Side-chain swaps in an antibody Fv against a Mannheimia haemolytica plasmid stabilisation system protein

The starting design was an antibody Fv, a paired VH and VL, set against a largely helical face of a plasmid stabilisation system protein from Mannheimia haemolytica. Nothing was measured in a laboratory, and all the structures and changes in binding below were computed.

Target sequence: MPKKLHNIYYTEEALIDLENIAISVSEFTGYASSGIRILEELENSINNLAIFPTMGVKGAIINTRELYHNGYRIVCEVKENEISIITIVHCSRLYP

Starting design: VH: QVQLVQSGSELKKPGASVKVSCKASGYTFTTSLMNWVRQAPGQGLEWMGWIRPSTGKPTYAQGFTGRFVFSLDTSVSTAYLQISSLKAEDTAVYYCARAAFLLNGGRRQFGYFDVWGQGTTVTVSS VL: DIQMTQSPSTLSASVGDRVTITCRASQSIDDYLAWYQQKPGKAPKLLIYKASSLQSGVPSRFSGSGSGTEFTLTISSLQPDDFATYYCQQVFMLSLTFGQGTKLEIK

Structure prediction before any mutation:
Amino acid sequence: MPKKLHNIYYTEEALIDLENIAISVSEFTGYASSGIRILEELENSINNLAIFPTMGVKGAIINTRELYHNGYRIVCEVKENEISIITIVHCSRLYP
Amino acid sequence: QVQLVQSGSELKKPGASVKVSCKASGYTFTTSLMNWVRQAPGQGLEWMGWIRPSTGKPTYAQGFTGRFVFSLDTSVSTAYLQISSLKAEDTAVYYCARAAFLLNGGRRQFGYFDVWGQGTTVTVSS
Amino acid sequence: DIQMTQSPSTLSASVGDRVTITCRASQSIDDYLAWYQQKPGKAPKLLIYKASSLQSGVPSRFSGSGSGTEFTLTISSLQPDDFATYYCQQVFMLSLTFGQGTKLEIK
């Protein structure tokens, strides 16, 4: 097991994406709890990058990697001690 | 530090309008829902709805779909509550509250109100 | 809408007492429940989220428990700063609702 954990940082775009996902899920289902749950699931997937920074696949944009969870594409950039979450988009949307 | 600072108390007559402001600082305004909560004198807390700062789209609780309008100005990180055709029963303290989703090493608290404004007292009397 | 009912409405207690406040939901809300503290003339302050998770900066004498329809907030050893009104809030359905409040008074 690697003993070095990467710090996870979210870009402003990624934070807005997460908020929009949670609100959209909540509005669609009628349950605020559904929005909370999808955020927790996405966060848990993202936090695994702190332990396994190269998980997922090579991203469509140079120097990015992509994780997939629950129909969402998580786009990140991996650096020596740091992972930046660039954007989170539903897989049904065009990307890039 | 994260803060929500609201405009001062208002004394109004029935039929008038009021616009309460809520200025945010210490976080990225567009990444968190802004909620409005009402507390009538001697009463509990009542959720009025929220506005999504990234889109400007409001969602109103049942009972607040008429005379209550949420708006915002992202250039000054400020949310607004406007109440038109004021009635005596609108007398209350109005709070703004952040349902923040803090991801920069912080907590995931969507739907929970972790930061509140100090409240704005609106008094409607003849 | 989900109705949240707190009991008791008013509770008298002394410094050092163990205090328990109950919140009941009209239907299951799993563990999507928050607790807030409000002092006179002040805004509410988040204490507990997700039924049992302690908000940062909240003293460890506060704890929450429960799931489904019945929840408790416990103060293990009451301090002078803890005399306030306490509200529960469901975060299960989009139409968020609060309990009517429990006023904790000095005996």

Numbering runs sequentially along each chain rather than by an antibody scheme. Binder residues are marked VH or VL, and all others belong to the target.

The first two CDR loops of VH followed the target helix running from Glu12 to Glu27. The backbone of VH Ser32 and VH Leu33 hydrogen-bonded to Glu19, while VH Arg52 and VH Lys57 formed salt bridges with Glu27. From CDR-H3, VH Phe101 and VH Phe110 reached hydrophobic residues on this helix and the next, and VH Arg108 paired with Glu43. CDR-L3 made backbone hydrogen bonds around the turn between the helices, from Gly30 to Ser33, and VL Lys50 paired with Glu40.

Trial 1. Three swaps came together: VH Leu33 to Phe, VH Thr59 to Arg and VL Leu94 to Ile. Predicted affinity decreased. The phenylalanine lay against target Glu19 and Ile23, but the backbone hydrogen bond to Glu19 was gone. The arginine only grazed Glu27, to which threonine had hydrogen-bonded, and VH Arg52 lost its salt bridge there. The isoleucine preserved leucine's contacts. The lost polar bonds may explain the decline, though no swap could be blamed individually, and the starting design remained the running best.

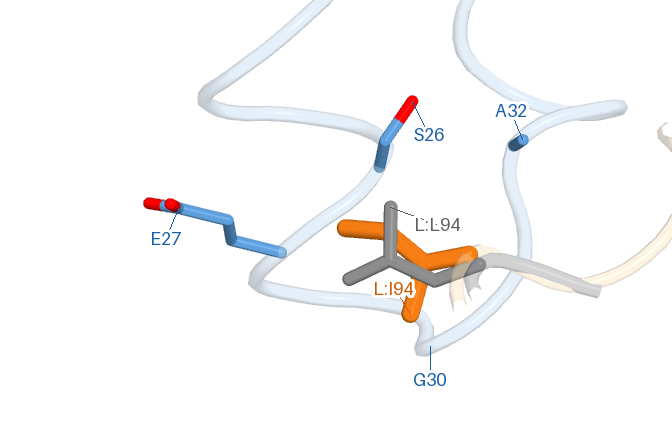
VL Leu94 to Ile beside target Ser26, Glu27, Gly30 and Ala32, with the old side chain gray, the new one orange and target residues blue. Throughout, dashed lines are the polar contacts of just the one model drawn; only those that persist from model to model count as bonds in the text.

Trial 2. VH Phe101 to Met left predicted affinity about the same. The ring had rested against target Leu18 and Leu39, whereas methionine touched Glu19 and Leu39. A flexible hydrophobic chain apparently served as well as the ring here, but the swap was not kept.

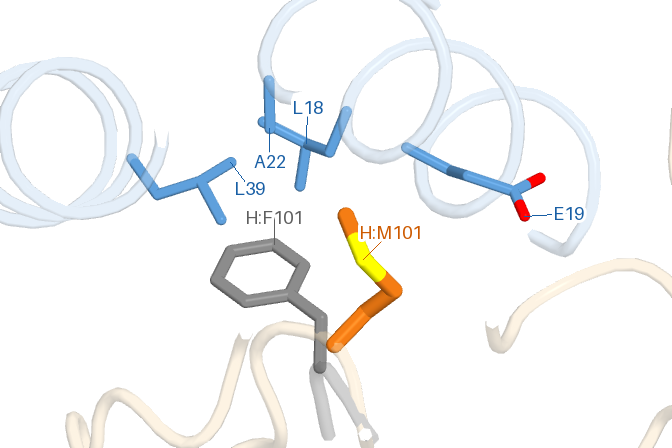
VH Phe101 to Met with target Leu18, Glu19, Ala22 and Leu39.

Trial 3. VH Asn104 to Gln was computed to be neutral and was set aside. Asparagine had no lasting contact with the target. The longer glutamine hydrogen-bonded to the backbone of Ile8 and met Tyr9 and Tyr10, while VH Arg108 lost its salt bridge with Glu43. Gain and loss may have canceled, or neither may have mattered much.

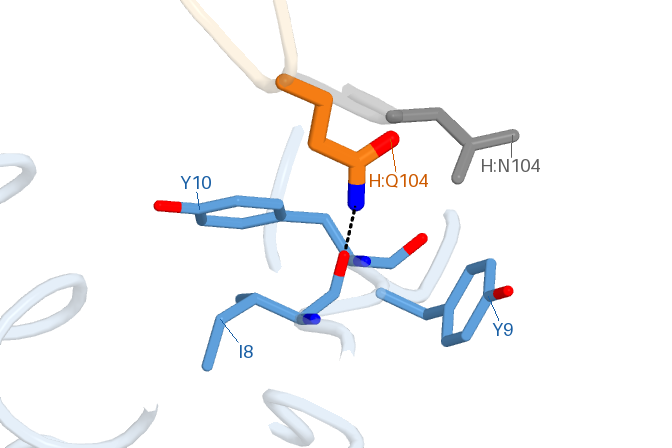
VH Asn104 to Gln with target Ile8, Tyr9 and Tyr10.

Trial 4. With VH Thr30 to Ala, predicted affinity held level. Threonine had only brushed target Glu12 and Ile16, and alanine settled against Ile16. VH Arg108 again parted from Glu43 with no net cost, suggesting that this salt bridge contributed little. The running best was unchanged.

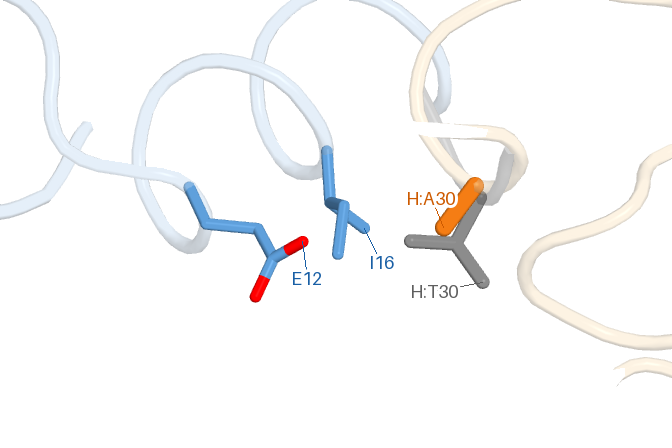
VH Thr30 to Ala with target Glu12 and Ile16.

Trial 5. VH Arg108 to Pro increased predicted affinity. The salt bridge with target Glu43 gave way to proline lying against Leu39 and Glu43, and VH Ser54 shifted its hydrogen bond from Asn20 to Glu19. Exposed salt bridges often yield little because water competes for both charges. Proline may instead have helped by stiffening CDR-H3 beside a hydrophobic patch. This design became the running best.

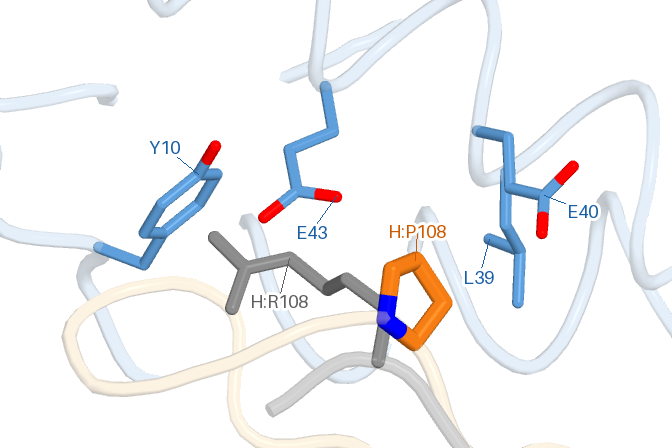
VH Arg108 to Pro with target Tyr10, Leu39, Glu40 and Glu43.

Trial 6. VL Tyr32 to Lys was computed to be unfavorable. Lysine still reached target Ser33 and Ile36, but VH Tyr112 and VL Val91 both lost touch with Ile36. A broad ring probably covered this hydrophobic side chain better than a thin, charged chain could, and the tyrosine stayed.

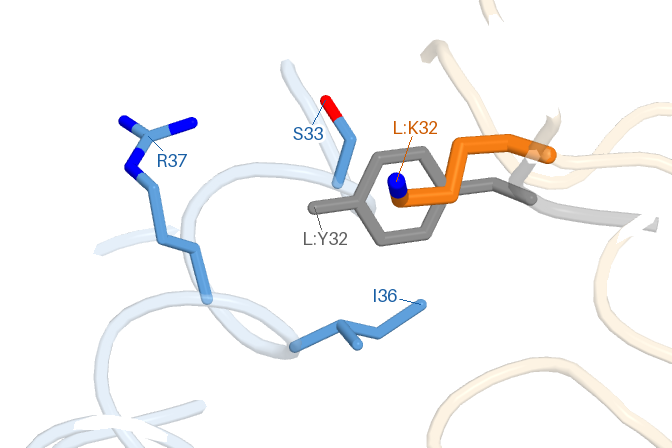
VL Tyr32 to Lys with target Ser33, Ile36 and Arg37.

Trial 7. Predicted affinity decreased with VL Phe92 to Val. Valine retained the contact with target Tyr31 and the backbone-to-backbone hydrogen bonds with Ala32 and Ser33. However, it no longer lay against Ser33, and a further hydrogen bond from its backbone to that serine disappeared. The short, branched side chain seemed a poor substitute for a ring spanning the turn, and it was discarded.

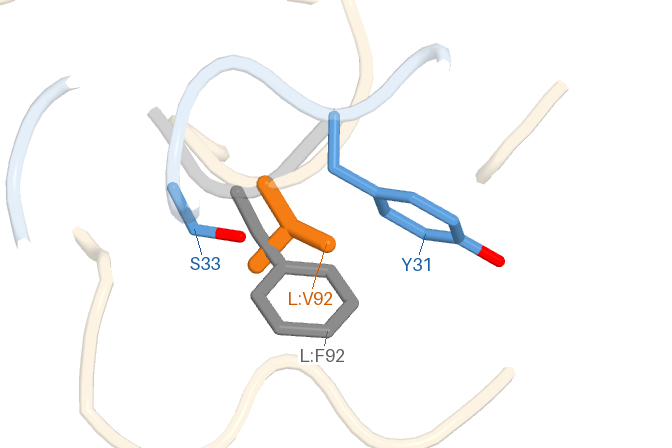
VL Phe92 to Val with target Tyr31 and Ser33.

Trial 8. VL Met93 to Lys was computed to be favorable and joined VH Pro108 in the running best. Both side chains lay against target Tyr31, as lysine's methylene groups can supply a nonpolar surface much like methionine's. Elsewhere, VH Trp50 gained contact with Ile23 and VH Ser54 recovered its bond to Asn20, while some contacts with Ile36 and Glu27 lapsed. These mixed shifts did not clearly explain the gain.

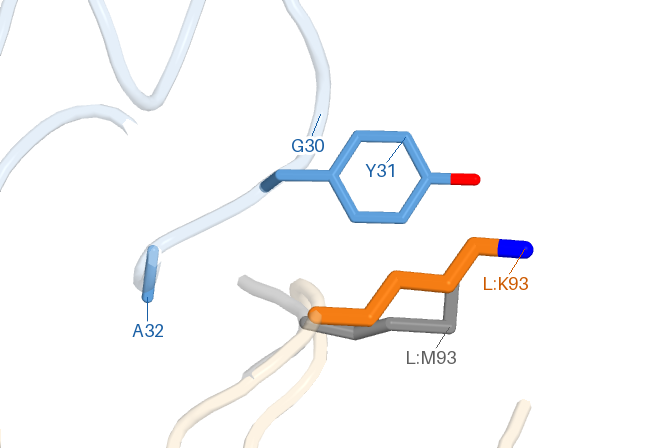
VL Met93 to Lys with target Gly30, Tyr31 and Ala32.

Trial 9. At the same position, VL Lys93 to Ser decreased predicted affinity. Serine only skimmed target Gly30, Tyr31 and Ala32. Farther off, VH Leu33, VH Arg52 and VH Ser54 lost polar bonds to Glu19, Glu27 and Asn20, respectively. Reaching Tyr31 evidently took a long side chain, and that contact may have helped seat the whole Fv. Lysine was retained.

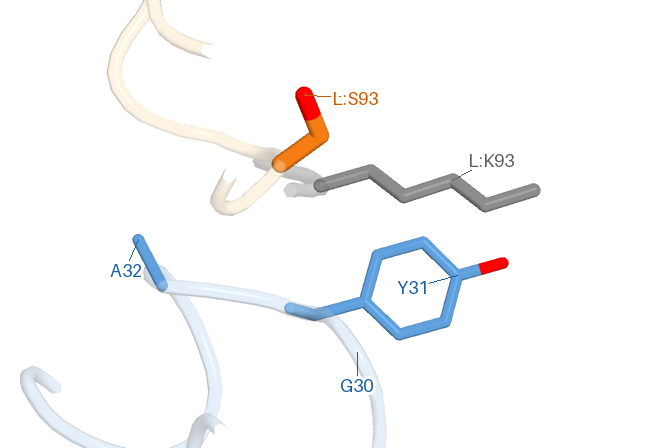
VL Lys93 to Ser with target Gly30, Tyr31 and Ala32.

Trial 10. VH Ser54 to His made no appreciable difference to predicted affinity. Histidine kept the contact with target Ile16 but gave up serine's hydrogen bonds to Glu19 and Asn20. Those bonds had come and gone in earlier models, so they may have been weak. Serine stayed.

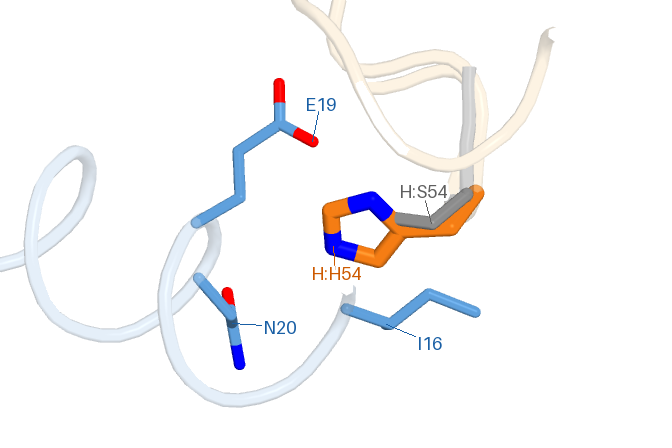
VH Ser54 to His with target Ile16, Glu19 and Asn20.

Trial 11. VH Lys57 to Arg was computed to be neutral. In the running best the lysine no longer held its original salt bridge with target Glu27, and arginine made only a glancing approach. Trading one loosely engaged positive charge for another apparently changed little, and the swap was dropped.

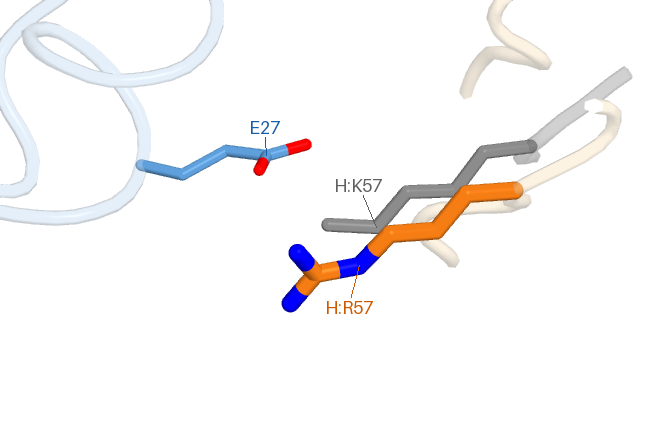
VH Lys57 to Arg with target Glu27.

Trial 12. After VH Gly106 to Asn, predicted affinity was essentially unchanged. Neither residue engaged the target consistently, although VH Thr28 slipped away from Glu12. This part of CDR-H3 seemed to tolerate a side chain without profiting from it, and glycine remained.

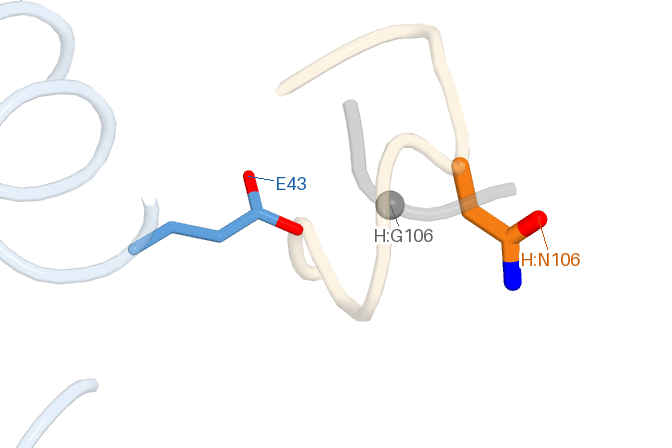
VH Gly106 to Asn with target Glu43.

Trial 13. VH Leu33 to Trp, VH Ser54 to Arg and VL Leu96 to Tyr were made together. Predicted affinity decreased sharply. Tryptophan lay against target Glu19 and Ile23 without the backbone hydrogen bond to Glu19, just as phenylalanine had. Arginine touched Ile16 but lost serine's hydrogen bonds, and tyrosine made closer contact with Ala32. VH Thr30 and VH Thr31 also let go of Glu12 and Leu15. The added bulk may have pushed CDR-H1 off the helix, though the three effects could not be separated. All three swaps were rejected.

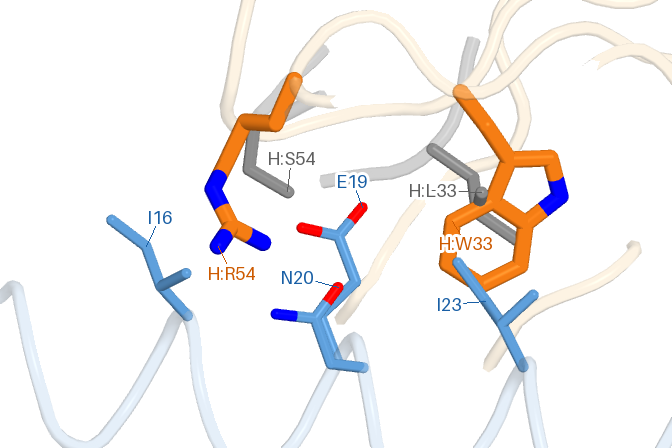
VH Ser54 to Arg and VH Leu33 to Trp with target Ile16, Glu19, Asn20 and Ile23.

Trial 14. VL Val91 to Phe neither increased nor decreased predicted affinity appreciably. Valine had been on the fringe of target Ala32, Ser33 and Ile36, and the ring made firmer contact with Ile36. Since VL Tyr32 and VH Phe110 already flanked that residue, another ring may have had little left to bury. It was not carried forward.

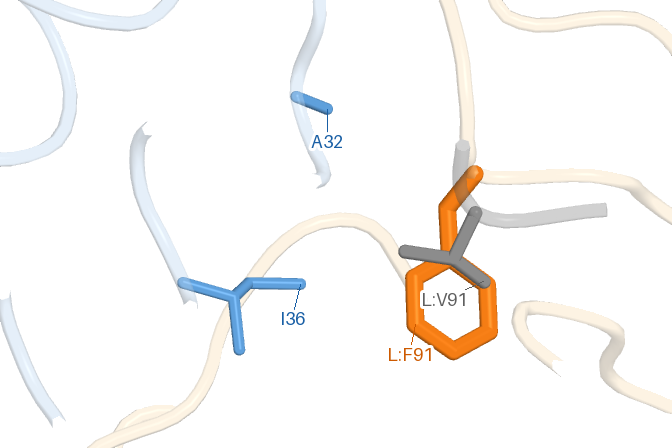
VL Val91 to Phe with target Ala32 and Ile36.

Trial 15. The combination of VH Thr30 to Arg, VH Leu33 to Ala and VL Phe92 to Tyr increased predicted affinity. Arginine replaced a hydrogen bond to target Glu12 with a salt bridge and also lay along Ile16. Alanine gave up leucine's contact with Ile23 but preserved the backbone bond to Glu19, and tyrosine reproduced all of phenylalanine's contacts. The new charge pair and the reduced bulk were both plausible contributors, but neither was tested alone. All three swaps entered the running best.

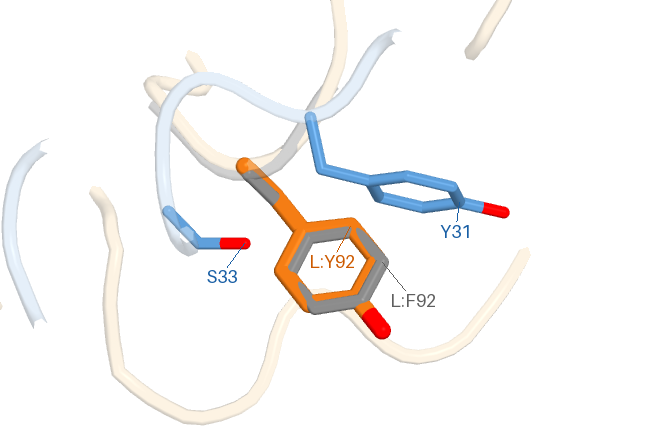
VL Phe92 to Tyr with target Tyr31 and Ser33.

Trial 16. VH Phe101 to Trp was computed to be neutral, and phenylalanine was kept. Both rings rested against target Leu15, Leu18 and Leu39. Together with the methionine result, this suggested a hydrophobic site that accepted several shapes but did not reward extra size.

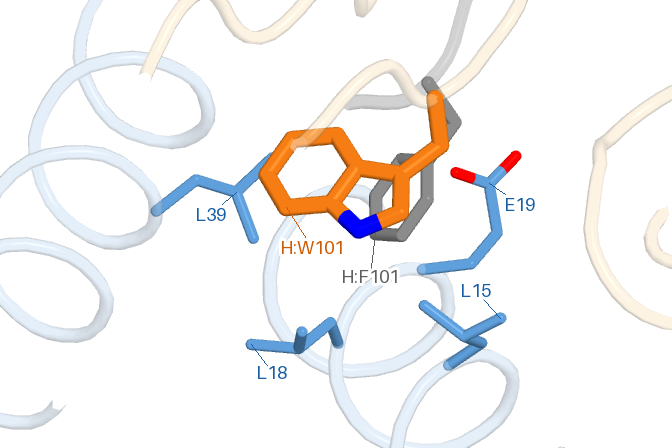
VH Phe101 to Trp with target Leu15, Leu18, Glu19 and Leu39.

The best design overall came from trial 15 and carried VH Arg30, VH Ala33, VH Pro108, VL Tyr92 and VL Lys93. Its predicted affinity was far higher than that of the starting design, and its interface was modelled with confidence.

Final design: VH: QVQLVQSGSELKKPGASVKVSCKASGYTFRTSAMNWVRQAPGQGLEWMGWIRPSTGKPTYAQGFTGRFVFSLDTSVSTAYLQISSLKAEDTAVYYCARAAFLLNGGRPQFGYFDVWGQGTTVTVSS VL: DIQMTQSPSTLSASVGDRVTITCRASQSIDDYLAWYQQKPGKAPKLLIYKASSLQSGVPSRFSGSGSGTEFTLTISSLQPDDFATYYCQQVYKLSLTFGQGTKLEIK

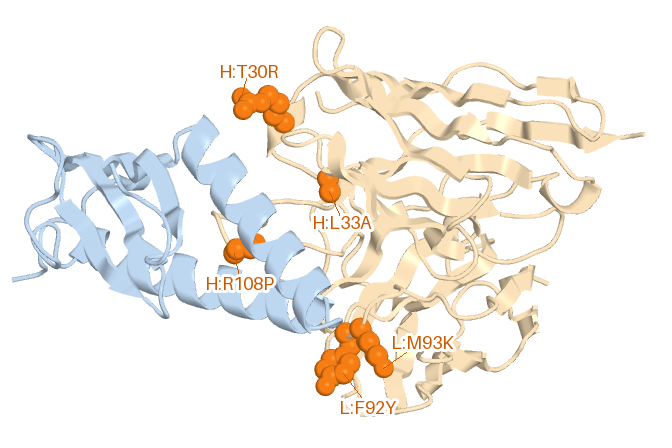
The whole final complex, with the target pale blue, the binder pale orange and the side chains that differ from the start shown as orange spheres.

On this target, the predictions favored hydrophobic cover across the two helices, ringed by polar bonds. Phenylalanine, methionine or tryptophan at VH 101 suited the leucine patch around target Leu39. VH Phe110, never varied, covered Ala22, Ile23 and Ile36. At the turn, the models favored aromatic rings at VL 32 and VL 92 and a long side chain, preferably lysine, at VL 93 against Tyr31, with the CDR-L3 backbone bonded to Gly30, Ala32 and Ser33.

In the final model, VH Arg30 paired with target Glu12, VH Arg52 and VH Lys57 with Glu27, and VH Arg107 and VL Lys50 with Glu40. Not every acid needed a charged partner, since proline was favored over the arginine facing Glu43. The swaps to avoid, by these predictions, were lysine at VL 32, valine at VL 92 and serine at VL 93. Large rings at VH 33 were also suspect, though tested only in combinations, because the backbone bond to Glu19 survived with leucine or alanine and vanished with phenylalanine or tryptophan.